Interviewer: The target is large ribosomal subunit protein uL29 from Mycoplasmopsis agassizii: MKFKEMSKKSRAEIKQLLTDVRAELFTLRFQNRTGQLDKTHKIKELRREVAKLLTVLQITENEGEN

The starting design is an antibody Fv, numbered sequentially along each chain: VH: QVQLQESGPGLVKPSETLSLTCTVSGGSVSSGDDYWGWIRQPPGKGLEWIGSIYNGEYKDYNPSLKSRVTISVDTSKNQFSLKMNSMTAADTAVYYCARQQEIAYSGSGFPYAVLAFYWGQGTLVTVSS VL: QSALTQPPSVSGAPGQRVAISCTGSSANLNADNGAHWYQQLPRTAPKLLIYGNSKRLSGVPDRFSGSQSGTSASLVITGLQPEDEADYFCQSYDDSTDINVFGTGTKVTVL

Computed backbone of the complex, before any changes:
């Protein structure tokens, strides 16, 4: 998801997306470590997704609505 | 303020199972924002991440420790635990529980890290017959 | 599993500059993953000092600074103080194993 698209979402929606991506990251790492599947590229994509979501939350934190 | 406290035996015999518990106060082990982890340090040596649990359910483990490790949560007691099977002298270490958090940062590279912002005091576990 | 390599020890007199290297590989110290630094005072748990190569946590004196170049990172302490005597560990994320790895640790001695 592009950063601009994320920035249009509410803080509650961003927090829910974070929860989902974090859960997926843990699931993929567990699968990757147990030898079930090689998910290294997807893990990297999701880490980038987390970084964008965190950035959106940080920008909107303690900010009054304009 | 979040505080973490390890508890468990200080002495374990070879081949036995280590069982440690971390009691959390000032936060929830089921938080959707935190990773609850175990890190160990052999005496006079460096740090090794053992594993973490997210949202009371999702687990991630150091591949070098593979099937020896289980991390679990007891939400009613606000605790998370470490079990490590088949202990040997090489497993003698100070064991820390930690609250890990994500942080985005700007600068060189892609701006993401998971870091241990809060640590327990640590508990020495000696593996000796 | 891979570790980040640090010198076992460095030393300096009060007021001097010391540098601690952290040497990794393209899998862990690269354009995507920087270095993070922990200080461990004697008989205490580690605490985070610097993340993202150069970002100091609140309360960390500006005499502590960090940088990365290629597969190496450095923690520099200027104006060395007696209270800086501690073990220092670097940390990074390893893309090949998808784990956080710690450095071997460096003891800083203040002479």
């Amino acid at each position: 998801m592009k950063f601009k698209e994320m920035s249009k979402k509410s803080r509650a929606e961003i927090k829910q997306l974070l929860t989902d991506v974090r859960a997926e990251l843990f699931t993929l790492r567990f699968q990757n470590r147990t030898g079930q599947l090689d998910k290294t590229h997807k893990i990297k994509e999701l880490r980038r997704e987390v970084a964008k979501l965190l950035t959106v939350l940080q920008i909107t934190e303690n900010e009054g609505e304009n | 303020q979040v505080q973490l406290q390890e508890s468990g035996p200080g002495l374990v015999k070879p081949s036995e199972t280590l069982s440690l518990t971390c009691t959390v106060s000032g936060g929830s082990v089921s938080s959707g924002d935190d990773y609850w982890g175990w890190i160990r340090q052999p005496p006079g040596k460096g740090l090794e991440w053992i594993g973490s649990i997210y949202n009371g359910e999702y687990k991630d483990y150091n591949p070098s420790l593979k099937s020896r490790v289980t991390i679990s949560v007891d939400t009613s007691k606000n605790q998370f635990s470490l079990k490590m099977n088949s202990m040997t002298a090489a497993d003698t270490a100070v064991y820390y529980c930690a609250r890990q958090q994500e942080i985005a940062y700007s600068g060189s590279g892609f701006p993401y890290a998971v870091l241990a912002f809060y640590w327990g005091q640590g508990t020495l576990v000696t593996v000796s017959s | 599993q891979s570790a980040l390599t640090q010198p076992p020890s460095v030393s300096g007199a009060p007021g001097q500059r010391v540098a601690i290297s952290c040497t990794g590989s393209s899998a862990n110290l690269n354009a995507d993953n920087g270095a993070h630094w922990y200080q461990q005072l004697p008989r205490t748990a580690p605490k985070l000092l610097i993340y993202g190569n150069s970002k100091r946590l609140s309360g960390v004196p500006d005499r502590f600074s960090g940088s990365q170049s290629g597969t190496s990172a450095s923690l520099v302490i200027t104006g060395l103080q007696p209270e800086d005597e501690a073990d220092y560990f670097c940390q990074s994320y390893d893309d090949s194993t998808d784990i956080n790895v710690f450095g071997t640790g460096t003891k800083v001695t203040v002479l």

Where do they meet?

Designer: On a helical surface rich in positive charge. Target R22 pairs with VH D33 and E102, target R29 and R33 with VH D60, and target K44, R47 and R48 with VL aspartates. Among the charges lie nonpolar patches: target A23 and F26 face CDR-H2, while V50, A51 and L54 lie under VH Y112. All structures and binding outcomes here are computed, not measured.

Interviewer: What does the first step, VH Y54L/VL D98L, do?

Designer: It ranks about the same, so the starting design stays. In CDR-H2, leucine keeps target R22 but loses the ring's reach to A23 and F26. In CDR-L3, leucine trades a hydrogen bond to target N32 for packing against N32 and T40.

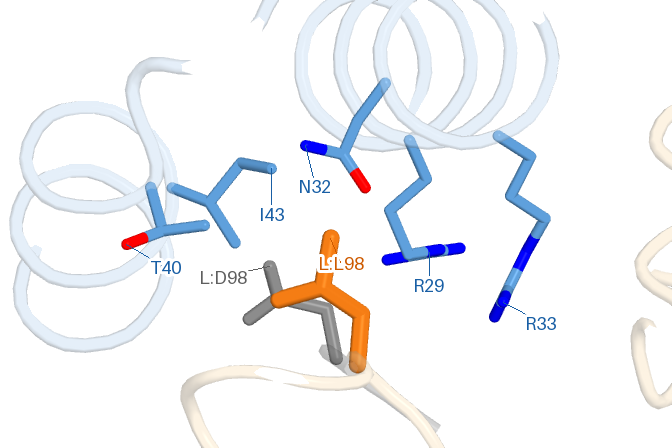
VL D98L near target N32, T40 and I43, with the old side chain gray, the new one orange and target residues blue. Throughout, dashed lines are the polar contacts of just the one model drawn; some don't hold up in repeat predictions, and the text doesn't count them.

Interviewer: And VH E102Y/F110E?

Designer: That is a far poorer predicted binder, with no reliable placement on the target. CDR-H3 gives up the glutamate that pairs with target R22 and the ring that rests on R48. Either loss could be responsible.

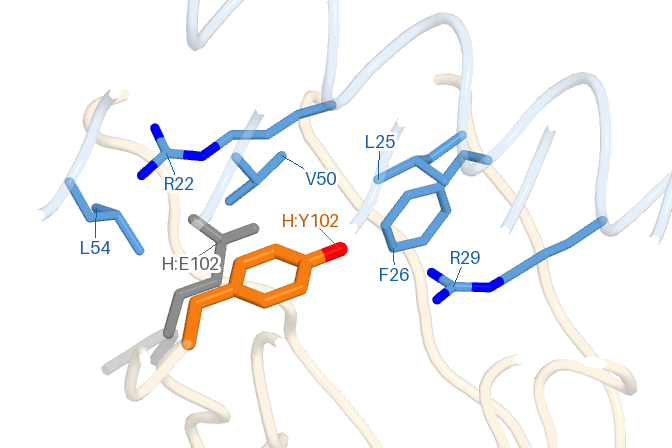
VH E102Y overlaid on the earlier pose, near target R22, F26 and L54.

Interviewer: How does VH Y54F/I103V/Y105F fare?

Designer: Predicted binding is essentially unchanged, and nothing is kept. VH F54 still meets target R22 and F26, with T19 replacing A23. In CDR-H3, position 103 only grazes target L54, and 105 has no lasting contact. Elsewhere, salt bridges to target R29 and R47 disappear.

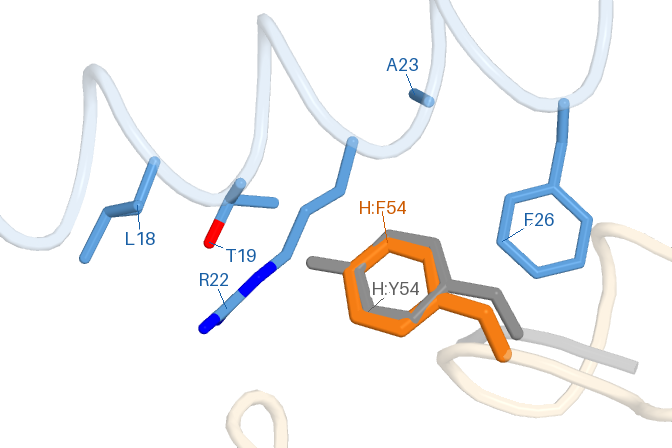
VH Y54F beside target T19, R22 and F26.

Interviewer: What about VH S52A/Y58W/F110Y?

Designer: It ranks level with the start, which stays. VH A52 lets go of target F26, while VH W58 covers A23 and F26 as tyrosine does. VH Y110 extends beyond target R48 to F3 and K52, so gains and losses may cancel.

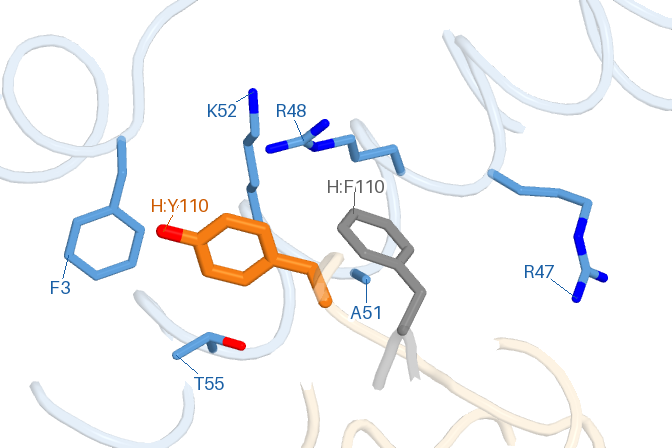
VH F110Y with target F3, R48 and K52.

Interviewer: Suppose VH Y54L comes with VL D98G?

Designer: The ranking hardly moves, and the pair is set aside. Leucine again reaches only target R22. Glycine loses target N32 and I43 but retains the backbone hydrogen bond to R33. Since both leucine and glycine are tolerated at VL 98, its acidic side chain seems dispensable in this setting.

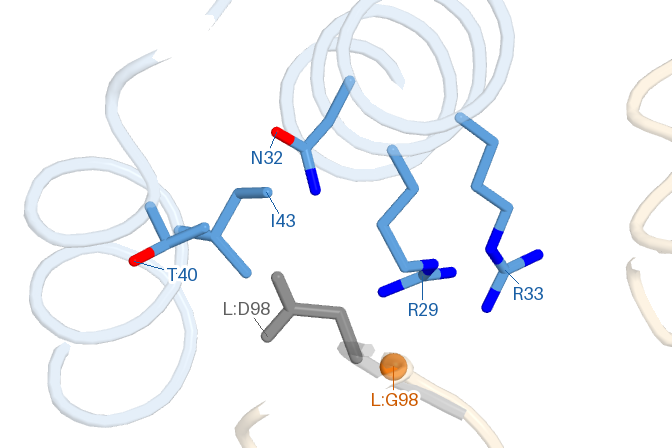
VL D98G near target N32, R33 and I43.

Interviewer: What happens with VH P111Q alone?

Designer: It is predicted to strengthen binding and becomes the best design so far. Either residue merely brushes target A51, so the direct contact doesn't explain it. Nearby, VH F110 gains target T55 and VH Y112 gains a backbone hydrogen bond to R47, while contacts around target R22 and F26 rearrange or drop away. Removing proline's backbone constraint may let CDR-H3 settle differently.

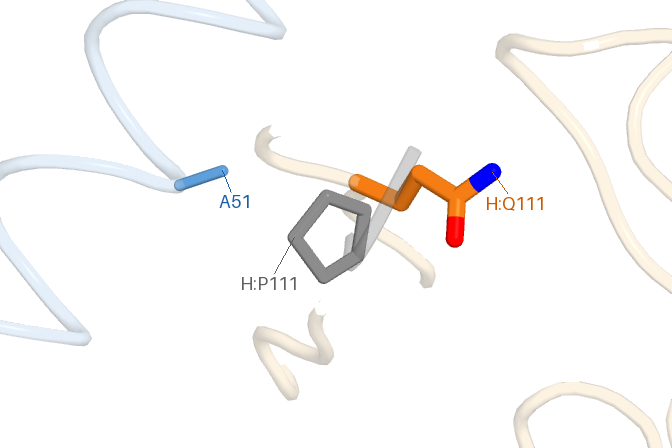
VH P111Q beside target A51.

Interviewer: And next door, VH F110H?

Designer: It ranks worse and is dropped. Phenylalanine now lies against target F3, K52 and T55, whereas histidine keeps only K52. A smaller, more polar ring probably covers this patch less well.

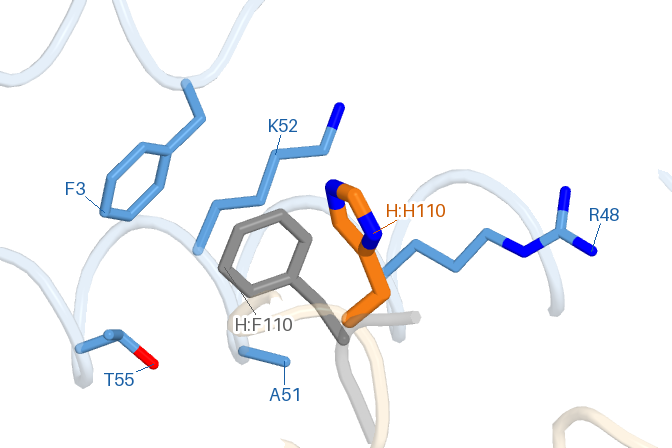
VH F110H with target F3, K52 and T55.

Interviewer: What does VH D33Y do in CDR-H1?

Designer: It makes no appreciable difference to the ranking, so aspartate stays. Packing against target R22 replaces the salt bridge, and an aromatic ring can be a reasonable partner for arginine. A new salt bridge between VL D98 and target R29 may also offset packing lost elsewhere.

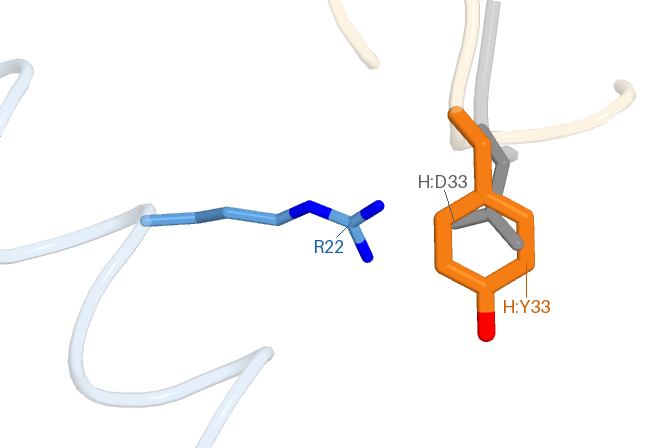
VH D33Y beside target R22.

Interviewer: How about VH Y54F/I103V?

Designer: This is a better predicted binder, and both mutations carry forward. VH F54 still rests on target R22 but loses the hydrogen bond to it and the contact with F26, while VH V103 remains at the fringe of target L54. Those contacts don't explain the gain. The earlier neutral step with this pair includes VH Y105F and lacks P111Q, so context appears to matter.

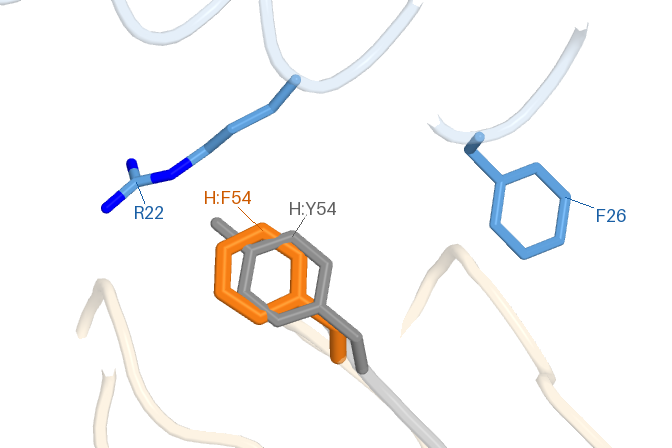
VH Y54F with target R22 and F26.

Interviewer: What comes of VH Y58R/V114T/A116P?

Designer: It ranks better and takes over as the best design so far. VH R58 lies against target A23 and F26 as tyrosine does, presumably through its long aliphatic stem. VH 114 and 116 make no sustained contact before or after. They may reshape CDR-H3, since VH E102 gains target L54, and VH A104 gains T55 and a backbone hydrogen bond to Q58. No mutation can be credited individually.

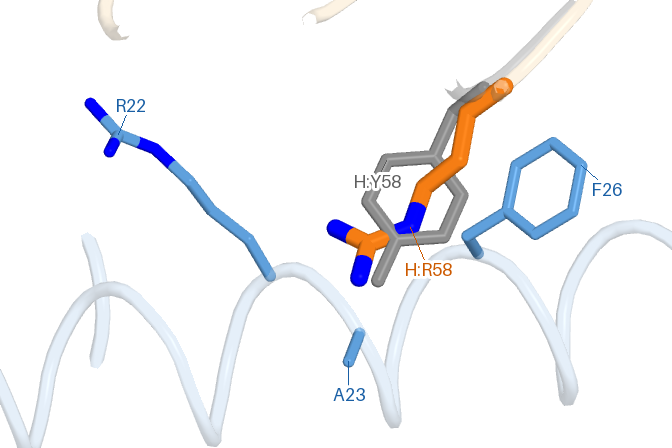
VH Y58R near target A23 and F26.

Interviewer: And VH Y112N?

Designer: That is predicted to weaken binding sharply, and it is rejected. The tyrosine hydrogen-bonds to target R47 and spreads across R47, V50, A51 and L54. With asparagine, the modelled complex is uncertain, plausibly because a short polar side chain cannot cover that surface.

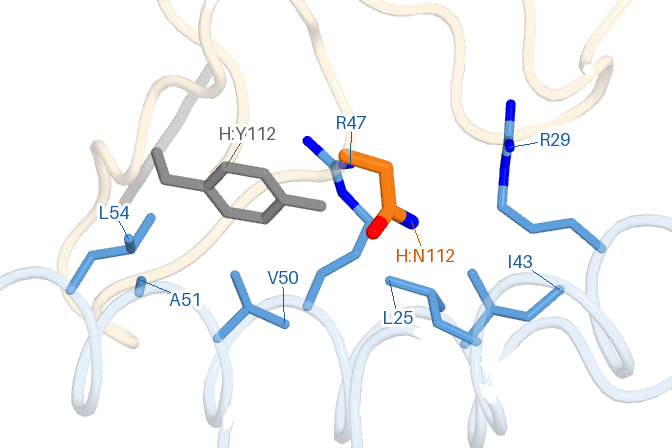
VH Y112N overlaid on the earlier pose, near target R47, V50, A51 and L54.

Interviewer: Where does VH D33E/F54L/Y61N rank?

Designer: Far worse than the best design so far. The antibody shifts, VH 33 and 54 both disengage from target R22, and VH 61 loses its backbone hydrogen bond to R33. Leucine at VH 54 is tolerated in earlier steps, so blaming it alone would be unjustified.

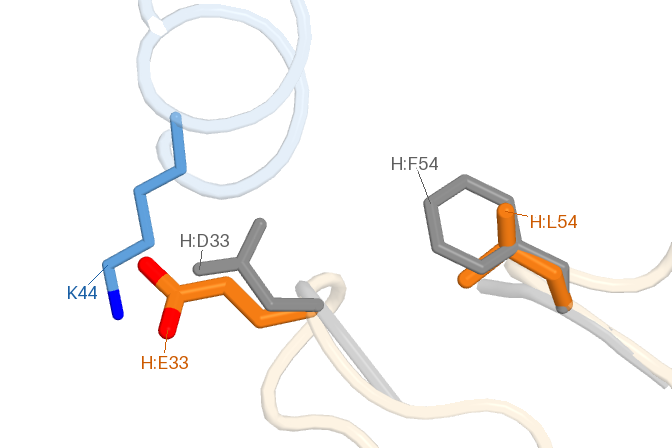
VH D33E/F54L with target K44, the old binder superimposed on the new pose.

Interviewer: What about VH Y35R?

Designer: Predicted binding weakens greatly, so tyrosine stays. This CDR-H1 residue only skims target R22, but arginine puts a positive charge close to target R29, making repulsion a likely cause. The backbone bond between VH Y61 and target R33 also goes.

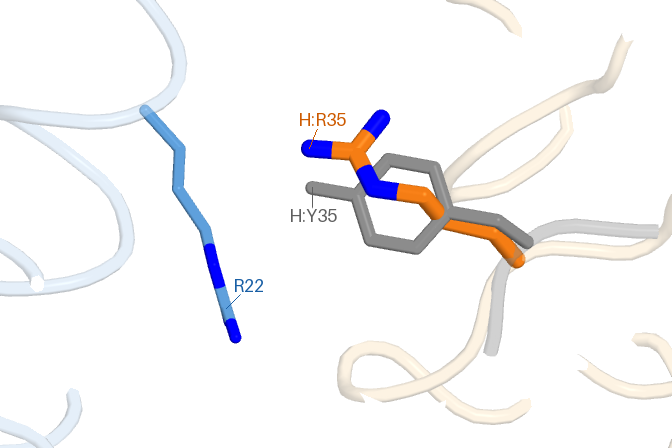
VH Y35R near target R22.

Interviewer: How does VH G109I/Y112R turn out?

Designer: It ranks much worse, without a trustworthy bound arrangement. Glycine at the edge of target R48 becomes bulky, and the ring against target R47 becomes another positive charge. Losing that ring is a plausible cause, given VH Y112N, though isoleucine may contribute.

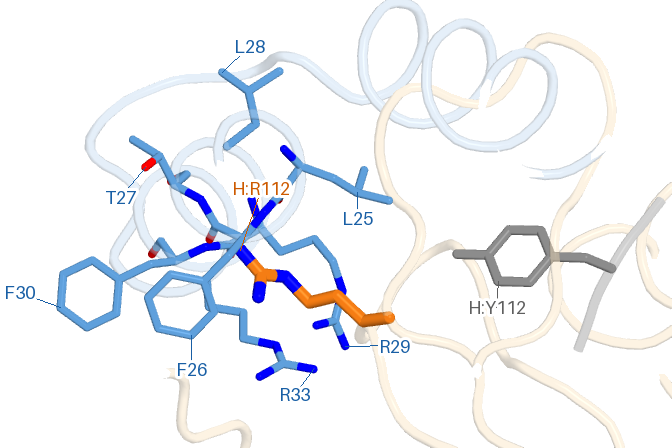
VH Y112R overlaid on the earlier pose, with target F26, R29 and R33.

Interviewer: And the opposite charge, VH Y112E?

Designer: It is also a far poorer predicted binder. Glutamate forms a salt bridge and a backbone hydrogen bond with target R47 and still touches V50 and A51, but it loses L54. CDR-H2 also loses links to target R29 and R33. Matching the charge apparently cannot replace the ring's coverage.

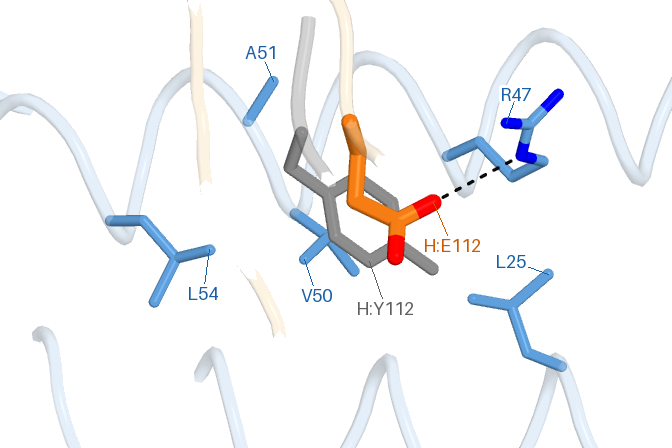
VH Y112E with target R47, V50, A51 and L54.

Interviewer: What does VH Y61Q/VH F110Y/VL D95Y give?

Designer: A much worse ranking, and no dependable pose. The mutations alter the residue whose backbone meets target R33, the ring on F3, A51, K52 and T55, and the aspartate now paired with K44. VH F110Y is tolerated in an earlier combination, which casts some suspicion on the other two without settling it.

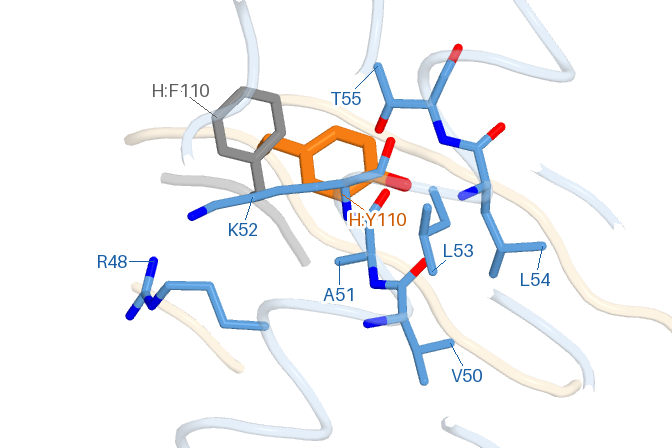
VH F110Y overlaid on the earlier pose, near target A51, K52 and T55.

Interviewer: Which design comes out best overall?

Designer: The one carrying VH Y54F/Y58R/I103V/P111Q/V114T/A116P, with VL unchanged. It ranks far better than the start, and its interface is predicted with confidence.

Its sequence is: VH: QVQLQESGPGLVKPSETLSLTCTVSGGSVSSGDDYWGWIRQPPGKGLEWIGSIFNGERKDYNPSLKSRVTISVDTSKNQFSLKMNSMTAADTAVYYCARQQEVAYSGSGFQYATLPFYWGQGTLVTVSS VL: QSALTQPPSVSGAPGQRVAISCTGSSANLNADNGAHWYQQLPRTAPKLLIYGNSKRLSGVPDRFSGSQSGTSASLVITGLQPEDEADYFCQSYDDSTDINVFGTGTKVTVL

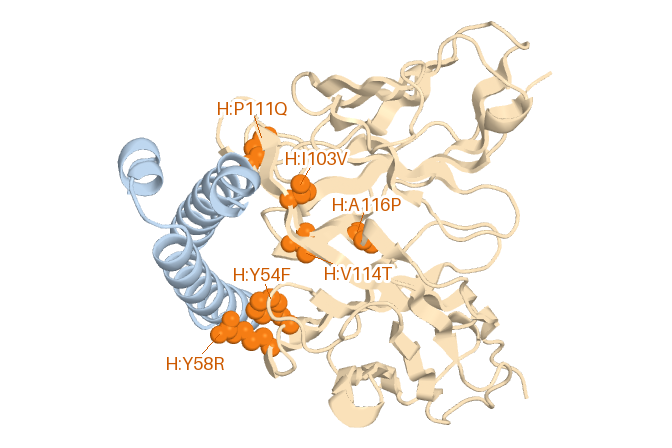
The final complex, with the target pale blue, the binder pale orange and side chains that differ from the start as orange spheres.

Interviewer: So what does this target want from a binder?

Designer: The predictions favor aromatic rings on its exposed helical surface and acidic partners for its positive charges. The clearest preferences are tyrosine at VH 112, across target R47, V50, A51 and L54, and phenylalanine over histidine at VH 110. Around them, VH D33 and E102 pair with target R22, VH D60 with R29 and R33, VL D32 with K44 and R48, and VL D95 with K44. Not every acid looks essential, as VH 33 accepts tyrosine and VL 98 accepts leucine or glycine. Target R33 also takes backbone hydrogen bonds from VH Y61 and VL T97 and D98.

The favored combinations put phenylalanine at VH 54 and arginine at VH 58, alongside CDR-H3 changes that scarcely meet the target but may position their neighbors. Arginine is therefore acceptable in some places, but the predictions argue against it at VH 35, close to target R29. They also argue against trading the VH 112 ring for a small polar or charged side chain, even one that makes a salt bridge.